# Shaping an antibody interface against a YdcH family protein

A methionine sits on a helix of our target, a YdcH family protein from Betaproteobacteria, offering a flexible, nonpolar side chain among charged neighbors. The binder facing it is an antibody Fv. Nothing here is measured: the structures are predicted, and each effect comes from comparing the modelled interfaces.

Target sequence: MNESLHSPQRHLIELRMAHADLDQLIDAAGEQATIDELALKRLKKRRLMLRDQISLLEAELDPPSKA

Starting design: VH: QVQLPESGPRLVKPSETLSLTCSVSGESISSGDRAWTWIRQHPGKGLEWIGNILLPSFPFYSPSLKTRLTISIDTSKNQFYLRLNSATAADTAVYYCARLPFNLLDEFGRLSISAVWGQGTTVTVSS VL: DIVMTQSPLSLPVTPGEPASISCRSSQSLVYNDGRSQLDWYLQKPGQSPQLLIYLASYRFSGVPDRFSGSGSGTYFTLKISRVEAEDVGVYYCMQRLQIQSTFGQGTKVEIK

Predicted starting complex, target first:
């Protein structure tokens, strides 16, 4: 078990890795000669959910400055 | 506790098809969000990526093997497969199935990195 | 495809001494998030490869802290601060920027 998995900073790194992995898979799948469009849409929806989670955690760790 | 045992004939005659099965336990292969991979290692040589598969419709192949190679998946059996047609002595190798580094979510929403390899199976192509 | 080149290919070591292995890629491994998609594996004699380092510098769970990775872009280094007898085997770098993952040739570490 990774001891650093509890840190918000480590969690952000892992979310970005998960997003990168999924993004690369989506790109490769979209370049296939035969495309399963329903499966591809499902992957894209999951990518969007990861992006939302990343955005929320980024805002939590680096909140907007007081202006 | 994900395990990826490889199985199949250890001896294949030249010109015949090399066929292997990877049986996945401890994790479902039906999610379609991670790649299930075949890698081989020739005697005394390094690791060579052969191909992977996400879903039945999304196989990916090494360009050098593409014309002879089929990778398929059966989600109901939690297995994925390697078929390499027209085998030659040059296909003699240890064959591994693997799930390369990937993030898993636990029941508390925490990510952890996971990477799993099978134990490898030696396939000899010989008369 | 992305070619991965390791140096040295053979590395005899004395237990207790440091070791360093380099890996170069034919193109940048940096993804959109600024991280390099480079992993390190160890294949001990008679065993399957096991993950040591991911994303160039993060130690996998259970890997001793004598192992460290560094580098970015096209040049990466794996260091063992004090080699132990159990560290013998073949070390591989692997890129996963592309779906076609490619490995370096391997560096065989052995006790001299």
């Amino acid at each position: 078990m990774n001891e650093s998995l509890h840190s918000p900073q480590r969690h952000l790194i892992e979310l970005r890795m998960a997003h990168a992995d999924l993004d690369q898979l989506i790109d490769a799948a979209g370049e296939q000669a035969t495309i399963d469009e329903l499966a591809l849409k499902r992957l894209k929806k999951r990518r969007l959910m990861l992006r939302d989670q990343i955005s929320l955690l980024e805002a939590e760790l680096d909140p907007p400055s007081k202006a | 506790q994900v395990q990826l045992p490889e199985s199949g004939p250890r001896l294949v005659k030249p010109s015949e098809t090399l066929s292997l099965t990877c049986s996945v336990s401890g994790e479902s292969i039906s999610s379609g969000d991670r790649a299930w991979t075949w890698i081989r290692q020739h005697p005394g040589k390094g690791l060579e990526w052969i191909g992977n598969i996400l879903l039945p419709s999304f196989p990916f192949y090494s360009p050098s093997l593409k014309t002879r190679l089929t990778i398929s998946i059966d989600t109901s059996k939690n297995q994925f497969y390697l078929r390499l047609n027209s085998a030659t002595a040059a296909d003699t190798a240890v064959y591994y199935c693997a799930r390369l580094p990937f993030n898993l979510l636990d029941e508390f929403g925490r990510l952890s990195i996971s990477a799993v390899w099978g134990q490898g199976t030696t396939v000899t192509v010989s008369s | 495809d992305i070619v991965m080149t390791q140096s040295p290919l053979s590395l005899p070591v004395t237990p207790g001494e440091p070791a360093s292995i380099s890996c170069r890629s034919s193109q940048s491994l940096v993804y959109n998030d600024g991280r390099s998609q480079l992993d390190w594996y160890l294949q001990k004699p008679g065993q399957s490869p096991q993950l040591l380092i991911y994303l160039a510098s993060y130690r996998f769970s259970g890997v001793p802290d004598r192992f460290s990775g560094s580098g970015s872009g096209t040049y990466f280094t794996l260091k063992i601060s004090r080699v132990e007898a159990e560290d013998v085997g073949v070390y591989y770098c692997m890129q996963r920027l592309q779906i076609q993952s490619t490995f370096g040739q391997g560096t065989k570490v052995e006790i001299k």

Heavy-chain residues carry the prefix H: and light-chain residues L:, numbered sequentially along each chain; unprefixed residues belong to the target. At the start, that methionine, Met17, lies against H:Ile113, L:Tyr54 and L:Leu55. Salt bridges join L:Arg96 to Asp21 and H:Asp33 to Arg46, while CDR-H2 covers a largely nonpolar patch that includes Leu25, Ala28 and Leu43. Each design makes one substitution in the running best and is compared with it.

## 1. H:Ile113 in CDR-H3

Valine in place of H:Ile113 is computed to be neutral. The shorter side chain still rests on Met17 and also meets Glu14. Elsewhere, the L:Gln98 backbone gains a hydrogen bond to Gln24, while L:Arg35 leaves Ile13. Either branched, nonpolar residue seems adequate here, and isoleucine stays.

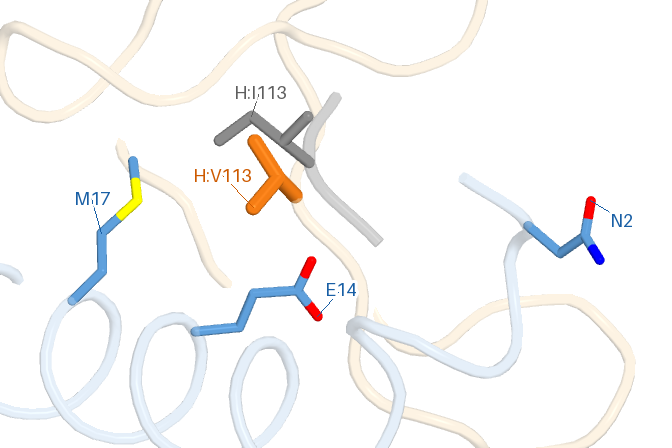
Valine in place of H:Ile113 near Glu14 and Met17, with the old side chain gray, the new one orange and target residues blue. In every panel, a dashed line is a polar contact in that particular model; a bond that most other predictions lack is treated as absent in the text.

## 2. H:Leu55 in CDR-H2

With phenylalanine in place of H:Leu55, the predicted stability of the complex is essentially unchanged. Leucine only grazes Ala39 and Arg42, and the ring finds no lasting contact, though L:Tyr54 now lies against Glu14. Extra nonpolar surface probably offers little without a partner to bury it against. The substitution is dropped.

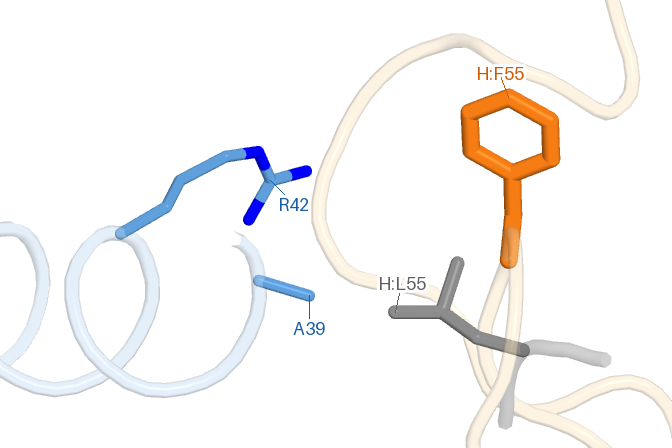
Phenylalanine in place of H:Leu55, shown with Ala39 and Arg42.

## 3. H:Asn103 in CDR-H3

Lysine in place of H:Asn103 makes no appreciable computed difference. Asparagine rests on Ala18; the longer lysine covers Met17 too, while L:Arg35 loses Ile13. The new positive charge forms no salt bridge with nearby Glu14 or Asp21, which may be why it brings no benefit. The starting design remains the running best.

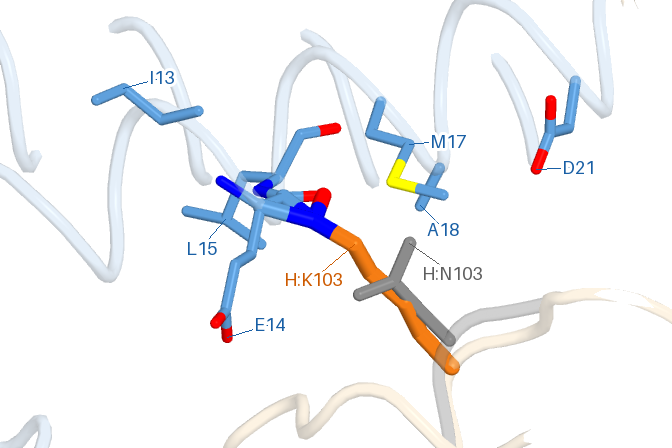
Lysine in place of H:Asn103, with target residues including Glu14, Met17, Ala18 and Asp21.

## 4. H:Leu55 in CDR-H2

Valine in place of H:Leu55 is predicted to stabilize the complex. It gives up leucine's faint touch on Ala39 and Arg42 and has no steady partner itself. The gains lie elsewhere: H:Phe58 reaches Leu40, H:Leu104 settles against Arg46, and the H:Leu105 backbone hydrogen-bonds to that arginine. Since phenylalanine also lacks a partner but brings no gain, valine's compact shape may help the loops settle. This becomes the running best.

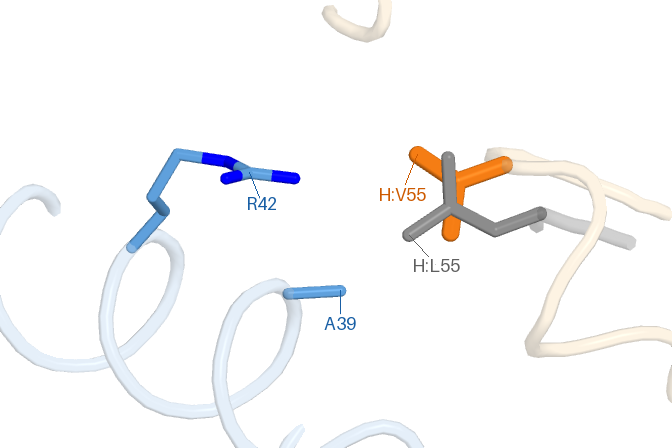
Valine in place of H:Leu55, shown with Ala39 and Arg42.

## 5. H:Asp33 in CDR-H1

Serine in place of H:Asp33 is computed to be favorable. In the running best, the aspartate's original salt bridge has faded to a glancing contact with Arg46, and serine does no more. Backbone hydrogen bonds from H:Asn103 to Asp21 and from L:Arg96 to Gln24 disappear, so the contacts do not explain the gain. Perhaps a small, neutral group is easier to accommodate than a poorly paired charge. Serine is carried forward.

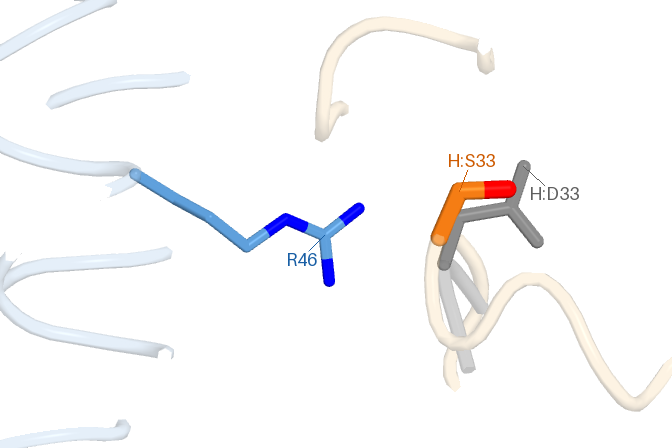
Serine in place of H:Asp33, beside Arg46.

## 6. L:Gln37 in CDR-L1

Tyrosine in place of L:Gln37 is predicted to destabilize the complex greatly. Glutamine skims Met17, Ala20 and Asp21, whereas the ring sits on Ala20, and H:Asn103 regains its backbone hydrogen bond to Asp21. These apparent gains leave the penalty unexplained, although a rigid ring may fit poorly among its present neighbors. The running best keeps glutamine.

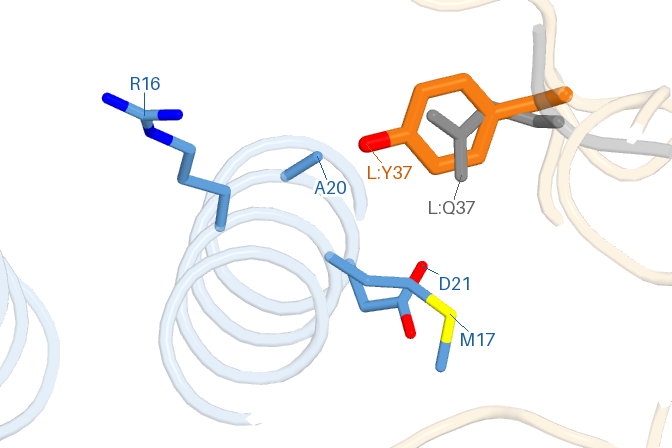
Tyrosine in place of L:Gln37, facing Arg16, Met17, Ala20 and Asp21.

## 7. H:Leu104 in CDR-H3

The substitution of glycine in place of H:Leu104 is computed to be unfavorable. Leucine leans on Leu22 and Arg46; glycine, lacking a side chain, holds neither. Hydrogen bonds from H:Gly32 to Arg46 and H:Ser57 to Asp36 also go. H:Leu54 picks up Leu43, H:Pro56 meets Ala39 and the H:Asp106 backbone bonds to Arg46, but these apparently cannot offset the lost packing and a more flexible loop. Leucine is retained.

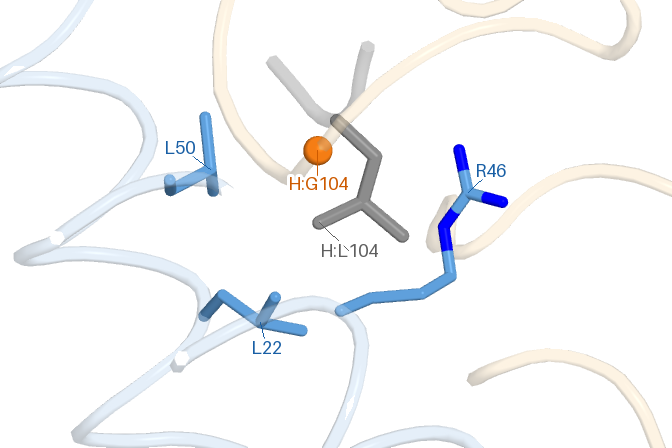
Glycine in place of H:Leu104, opposite Leu22, Arg46 and Leu50.

## 8. H:Ser33 in CDR-H1

Phenylalanine in place of H:Ser33 is computed to be strongly unfavorable. Where serine merely brushes Arg46, the ring presses on both Arg46 and Leu43. However, neighboring H:Gly32 loses its backbone hydrogen bond to Arg46, and H:Leu111 comes off Ala18. With serine outperforming both aspartate and phenylalanine, the position seems to suit a small, uncharged residue. Serine stays.

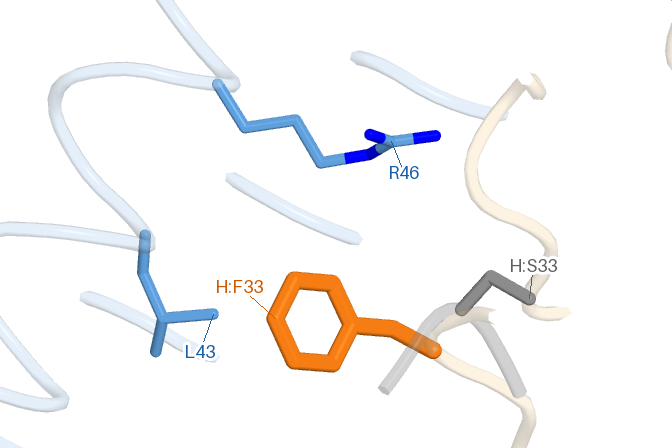
Phenylalanine in place of H:Ser33, shown with Leu43 and Arg46.

## 9. L:Ser61 in CDR-L2

Putting phenylalanine in place of L:Ser61 leaves the prediction about level. Serine has no regular partner, while the ring reaches Leu5, near the target's N-terminus. Chain ends are often mobile, so this peripheral contact may be worth little despite its suitable chemistry. It is not carried forward.

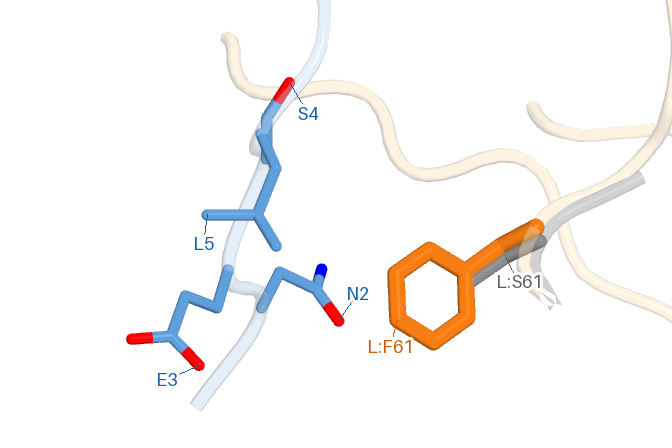
Phenylalanine in place of L:Ser61, near the target stretch from Asn2 to Leu5.

## 10. H:Gly32 in CDR-H1

Alanine in place of H:Gly32 is predicted to destabilize the complex. The backbone hydrogen bond to Arg46 survives, but H:Leu111 loses Ala18, and the added methyl group finds no new partner. The local contacts give no clear cause; the loop may need glycine's freedom to adopt unusual backbone angles. Glycine is kept.

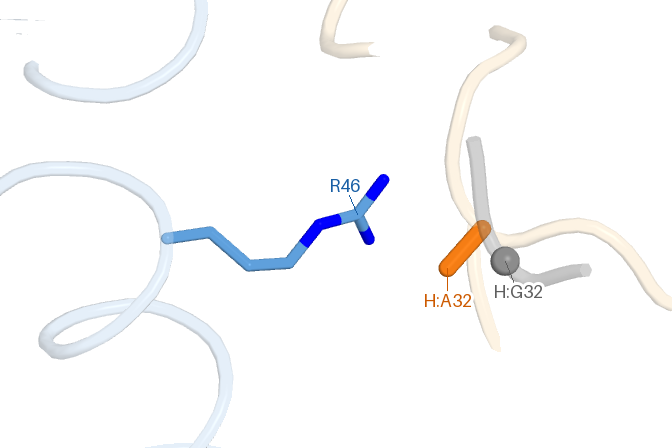
Alanine in place of H:Gly32, next to Arg46.

## 11. H:Phe60 in CDR-H2

For tryptophan in place of H:Phe60, the computed effect is highly unfavorable. Both rings lie across Leu25, Ala28 and Ala29, so the larger one recruits nothing new. Meanwhile, H:Phe58 loses Leu40 and H:Leu104 loses Arg46, although H:Asn103 gains a backbone hydrogen bond to Asp21. The bulkier indole plausibly disturbs the surrounding fit, and the running best stands.

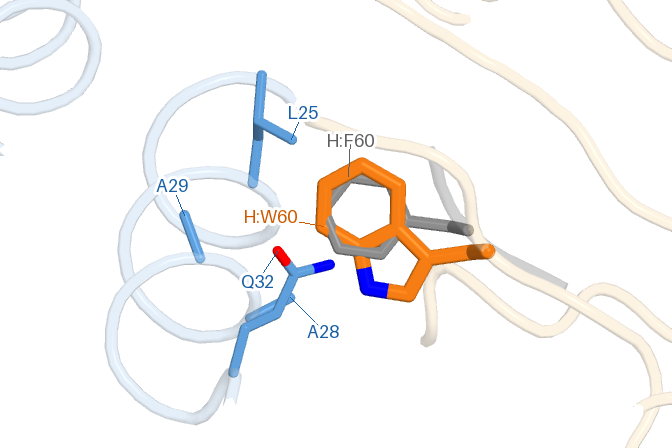
Tryptophan in place of H:Phe60, over Leu25, Ala28, Ala29 and Gln32.

## 12. H:Asn103 in CDR-H3

Threonine in place of H:Asn103 is computed to be favorable. Asparagine by now only skirts Ala18 and Asp21. Threonine nestles against Met17 and Ala18 and hydrogen-bonds to Asp21. Its methyl and hydroxyl groups seem to suit this mixed surface, where lysine supplied packing alone. H:Pro101 also meets Asp21, H:Leu54 meets Leu43 and H:Pro56 meets Ala39, while the bonds from H:Gly32 to Arg46 and H:Ser57 to Asp36 lapse. This design becomes the running best.

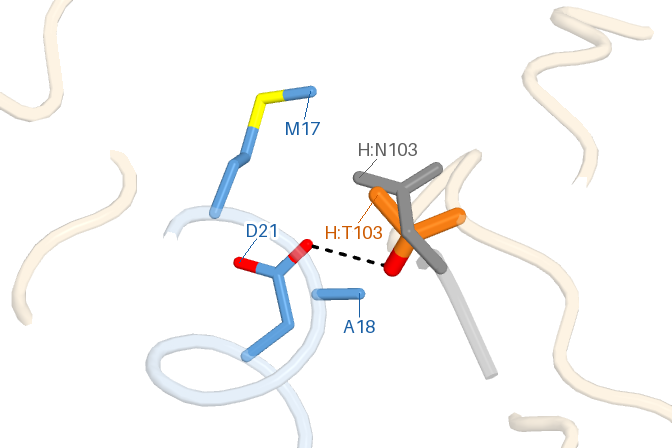
Threonine in place of H:Asn103, with Met17, Ala18 and Asp21.

## 13. H:Ala35 in CDR-H1

Isoleucine in place of H:Ala35 is predicted to destabilize the complex severely. It turns alanine's light touch on Leu25 into direct packing, but H:Pro101 loses both Leu25 and Asp21, and H:Phe102 trades Met17 for Asp21. The larger side chain probably takes space that CDR-H3 already uses well. Alanine remains.

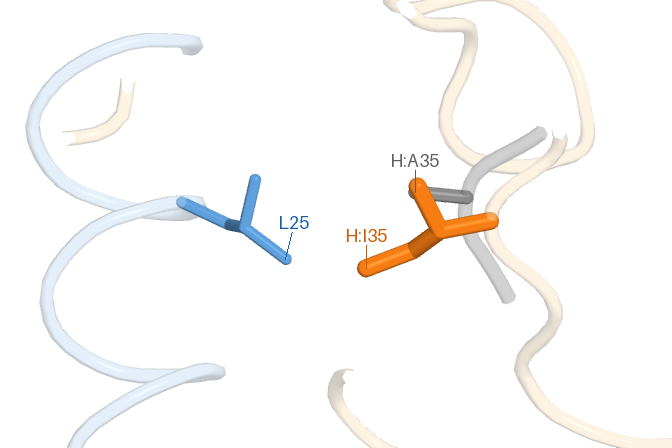
Isoleucine in place of H:Ala35, facing Leu25.

## 14. L:Gln37 in CDR-L1

Tyrosine in place of L:Gln37, made on the current running best, is predicted to stabilize the complex. Glutamine scarcely reaches Ala20 and Asp21, while the ring now covers Met17 as well as Ala20. The L:Ile99 backbone gains a hydrogen bond to Gln24, and L:Arg96 loses packing against Asp21, though their salt bridge is present.

This same substitution was strongly unfavorable in design 6, and the only sequence difference is H:Thr103. Threonine may arrange the surroundings of Met17 so that the ring can reach it. Tyrosine joins the running best.

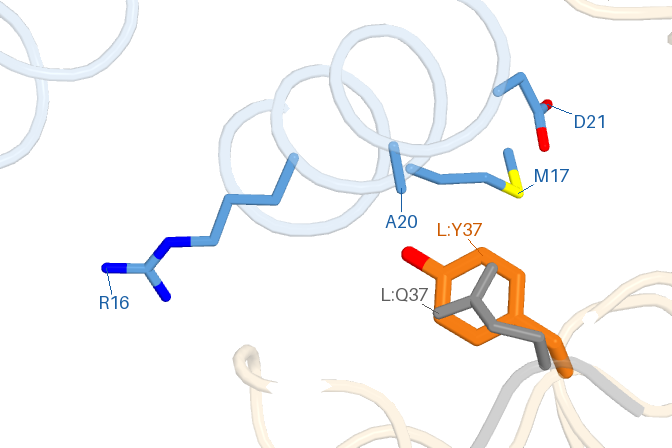
Tyrosine in place of L:Gln37, shown with Arg16, Met17, Ala20 and Asp21.

## 15. H:Thr103 in CDR-H3

Tyrosine in place of H:Thr103 is computed to be very unfavorable. It abandons Met17 and Ala18 to lie against Leu22 and Arg46, hydrogen-bonding to the arginine and holding Asp21 through its backbone instead. H:Pro101 loses Asp21 and Leu25, and H:Pro56 loses Ala39, while H:Ser57 regains Asp36 and H:Phe102 meets Asp21. The ring seems too bulky for threonine's niche, rearranging the loop as it turns elsewhere. Threonine stays.

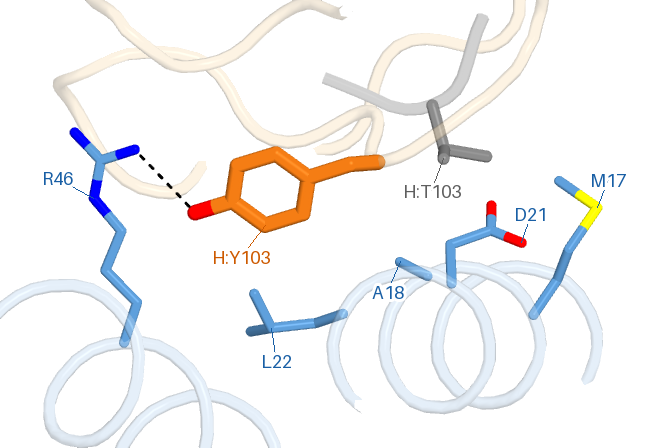
Tyrosine in place of H:Thr103, among Met17, Ala18, Asp21, Leu22 and Arg46.

## 16. H:Phe60 in CDR-H2

Aspartate in place of H:Phe60 is predicted to destabilize the complex sharply. The variant cannot be placed reliably on the target, so its contacts are unknown. It presumably suffers from replacing the ring over Leu25, Ala28 and Ala29 with a charge that is costly to bury. Together with tryptophan's result, this suggests that both size and nonpolar character matter. Phenylalanine is kept.

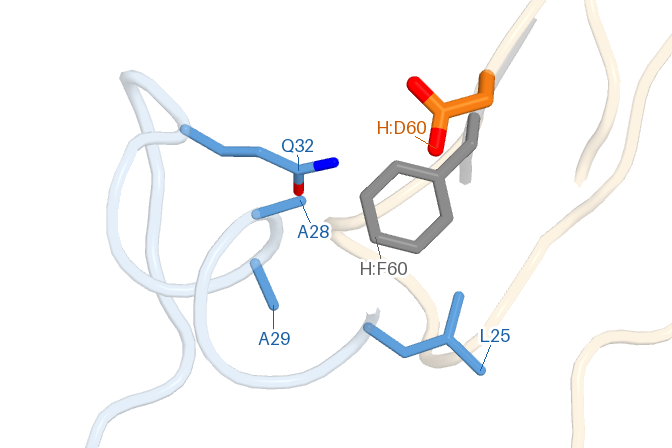
Aspartate in place of H:Phe60, laid onto the earlier design's pose beside Leu25, Ala28, Ala29 and Gln32.

## What this target wants from a binder

The overall best is design 14, which carries H:Ser33, H:Val55, H:Thr103 and L:Tyr37. Its interface is modelled with confidence, and it is predicted to be far more favorable than the start.

Final design: VH: QVQLPESGPRLVKPSETLSLTCSVSGESISSGSRAWTWIRQHPGKGLEWIGNILVPSFPFYSPSLKTRLTISIDTSKNQFYLRLNSATAADTAVYYCARLPFTLLDEFGRLSISAVWGQGTTVTVSS VL: DIVMTQSPLSLPVTPGEPASISCRSSQSLVYNDGRSYLDWYLQKPGQSPQLLIYLASYRFSGVPDRFSGSGSGTYFTLKISRVEAEDVGVYYCMQRLQIQSTFGQGTKVEIK

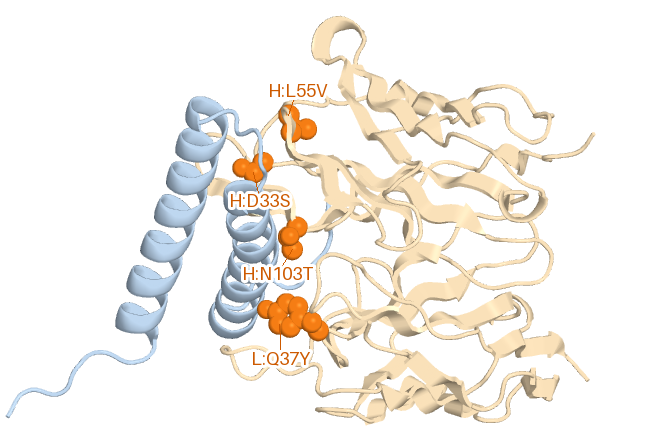
The final complex, with the target pale blue, the binder pale orange and the side chains that differ from the start as orange spheres.

The predictions favor nonpolar cover around Met17, supplied by H:Phe102, H:Ile113, L:Tyr54 and L:Leu55, with valine also tolerated at H:113. They favor a compact residue at H:103 that both packs there and hydrogen-bonds to Asp21, and tyrosine at L:37 when that threonine is present. Polar partners border this patch: L:Arg96 for Asp21, L:Tyr54 for Arg10 and Glu14, L:Tyr31 for Asp23, and the CDR-L3 backbone for Gln24.

The other nonpolar patch, spanning Leu25, Ala28, Ala29, Ala39, Leu40 and Leu43, is covered by H:Leu54, H:Phe58 and H:Phe60. At H:60, phenylalanine is preferred to either a larger ring or a charge. The models also favor leucine over glycine at H:104, and small residues in supporting positions: glycine at H:32, serine at H:33, alanine at H:35 and valine at H:55.

Above all, the predictions argue against bulk at H:33, H:35 and H:103, where a large side chain gains contacts of its own but appears to cost its neighbors theirs.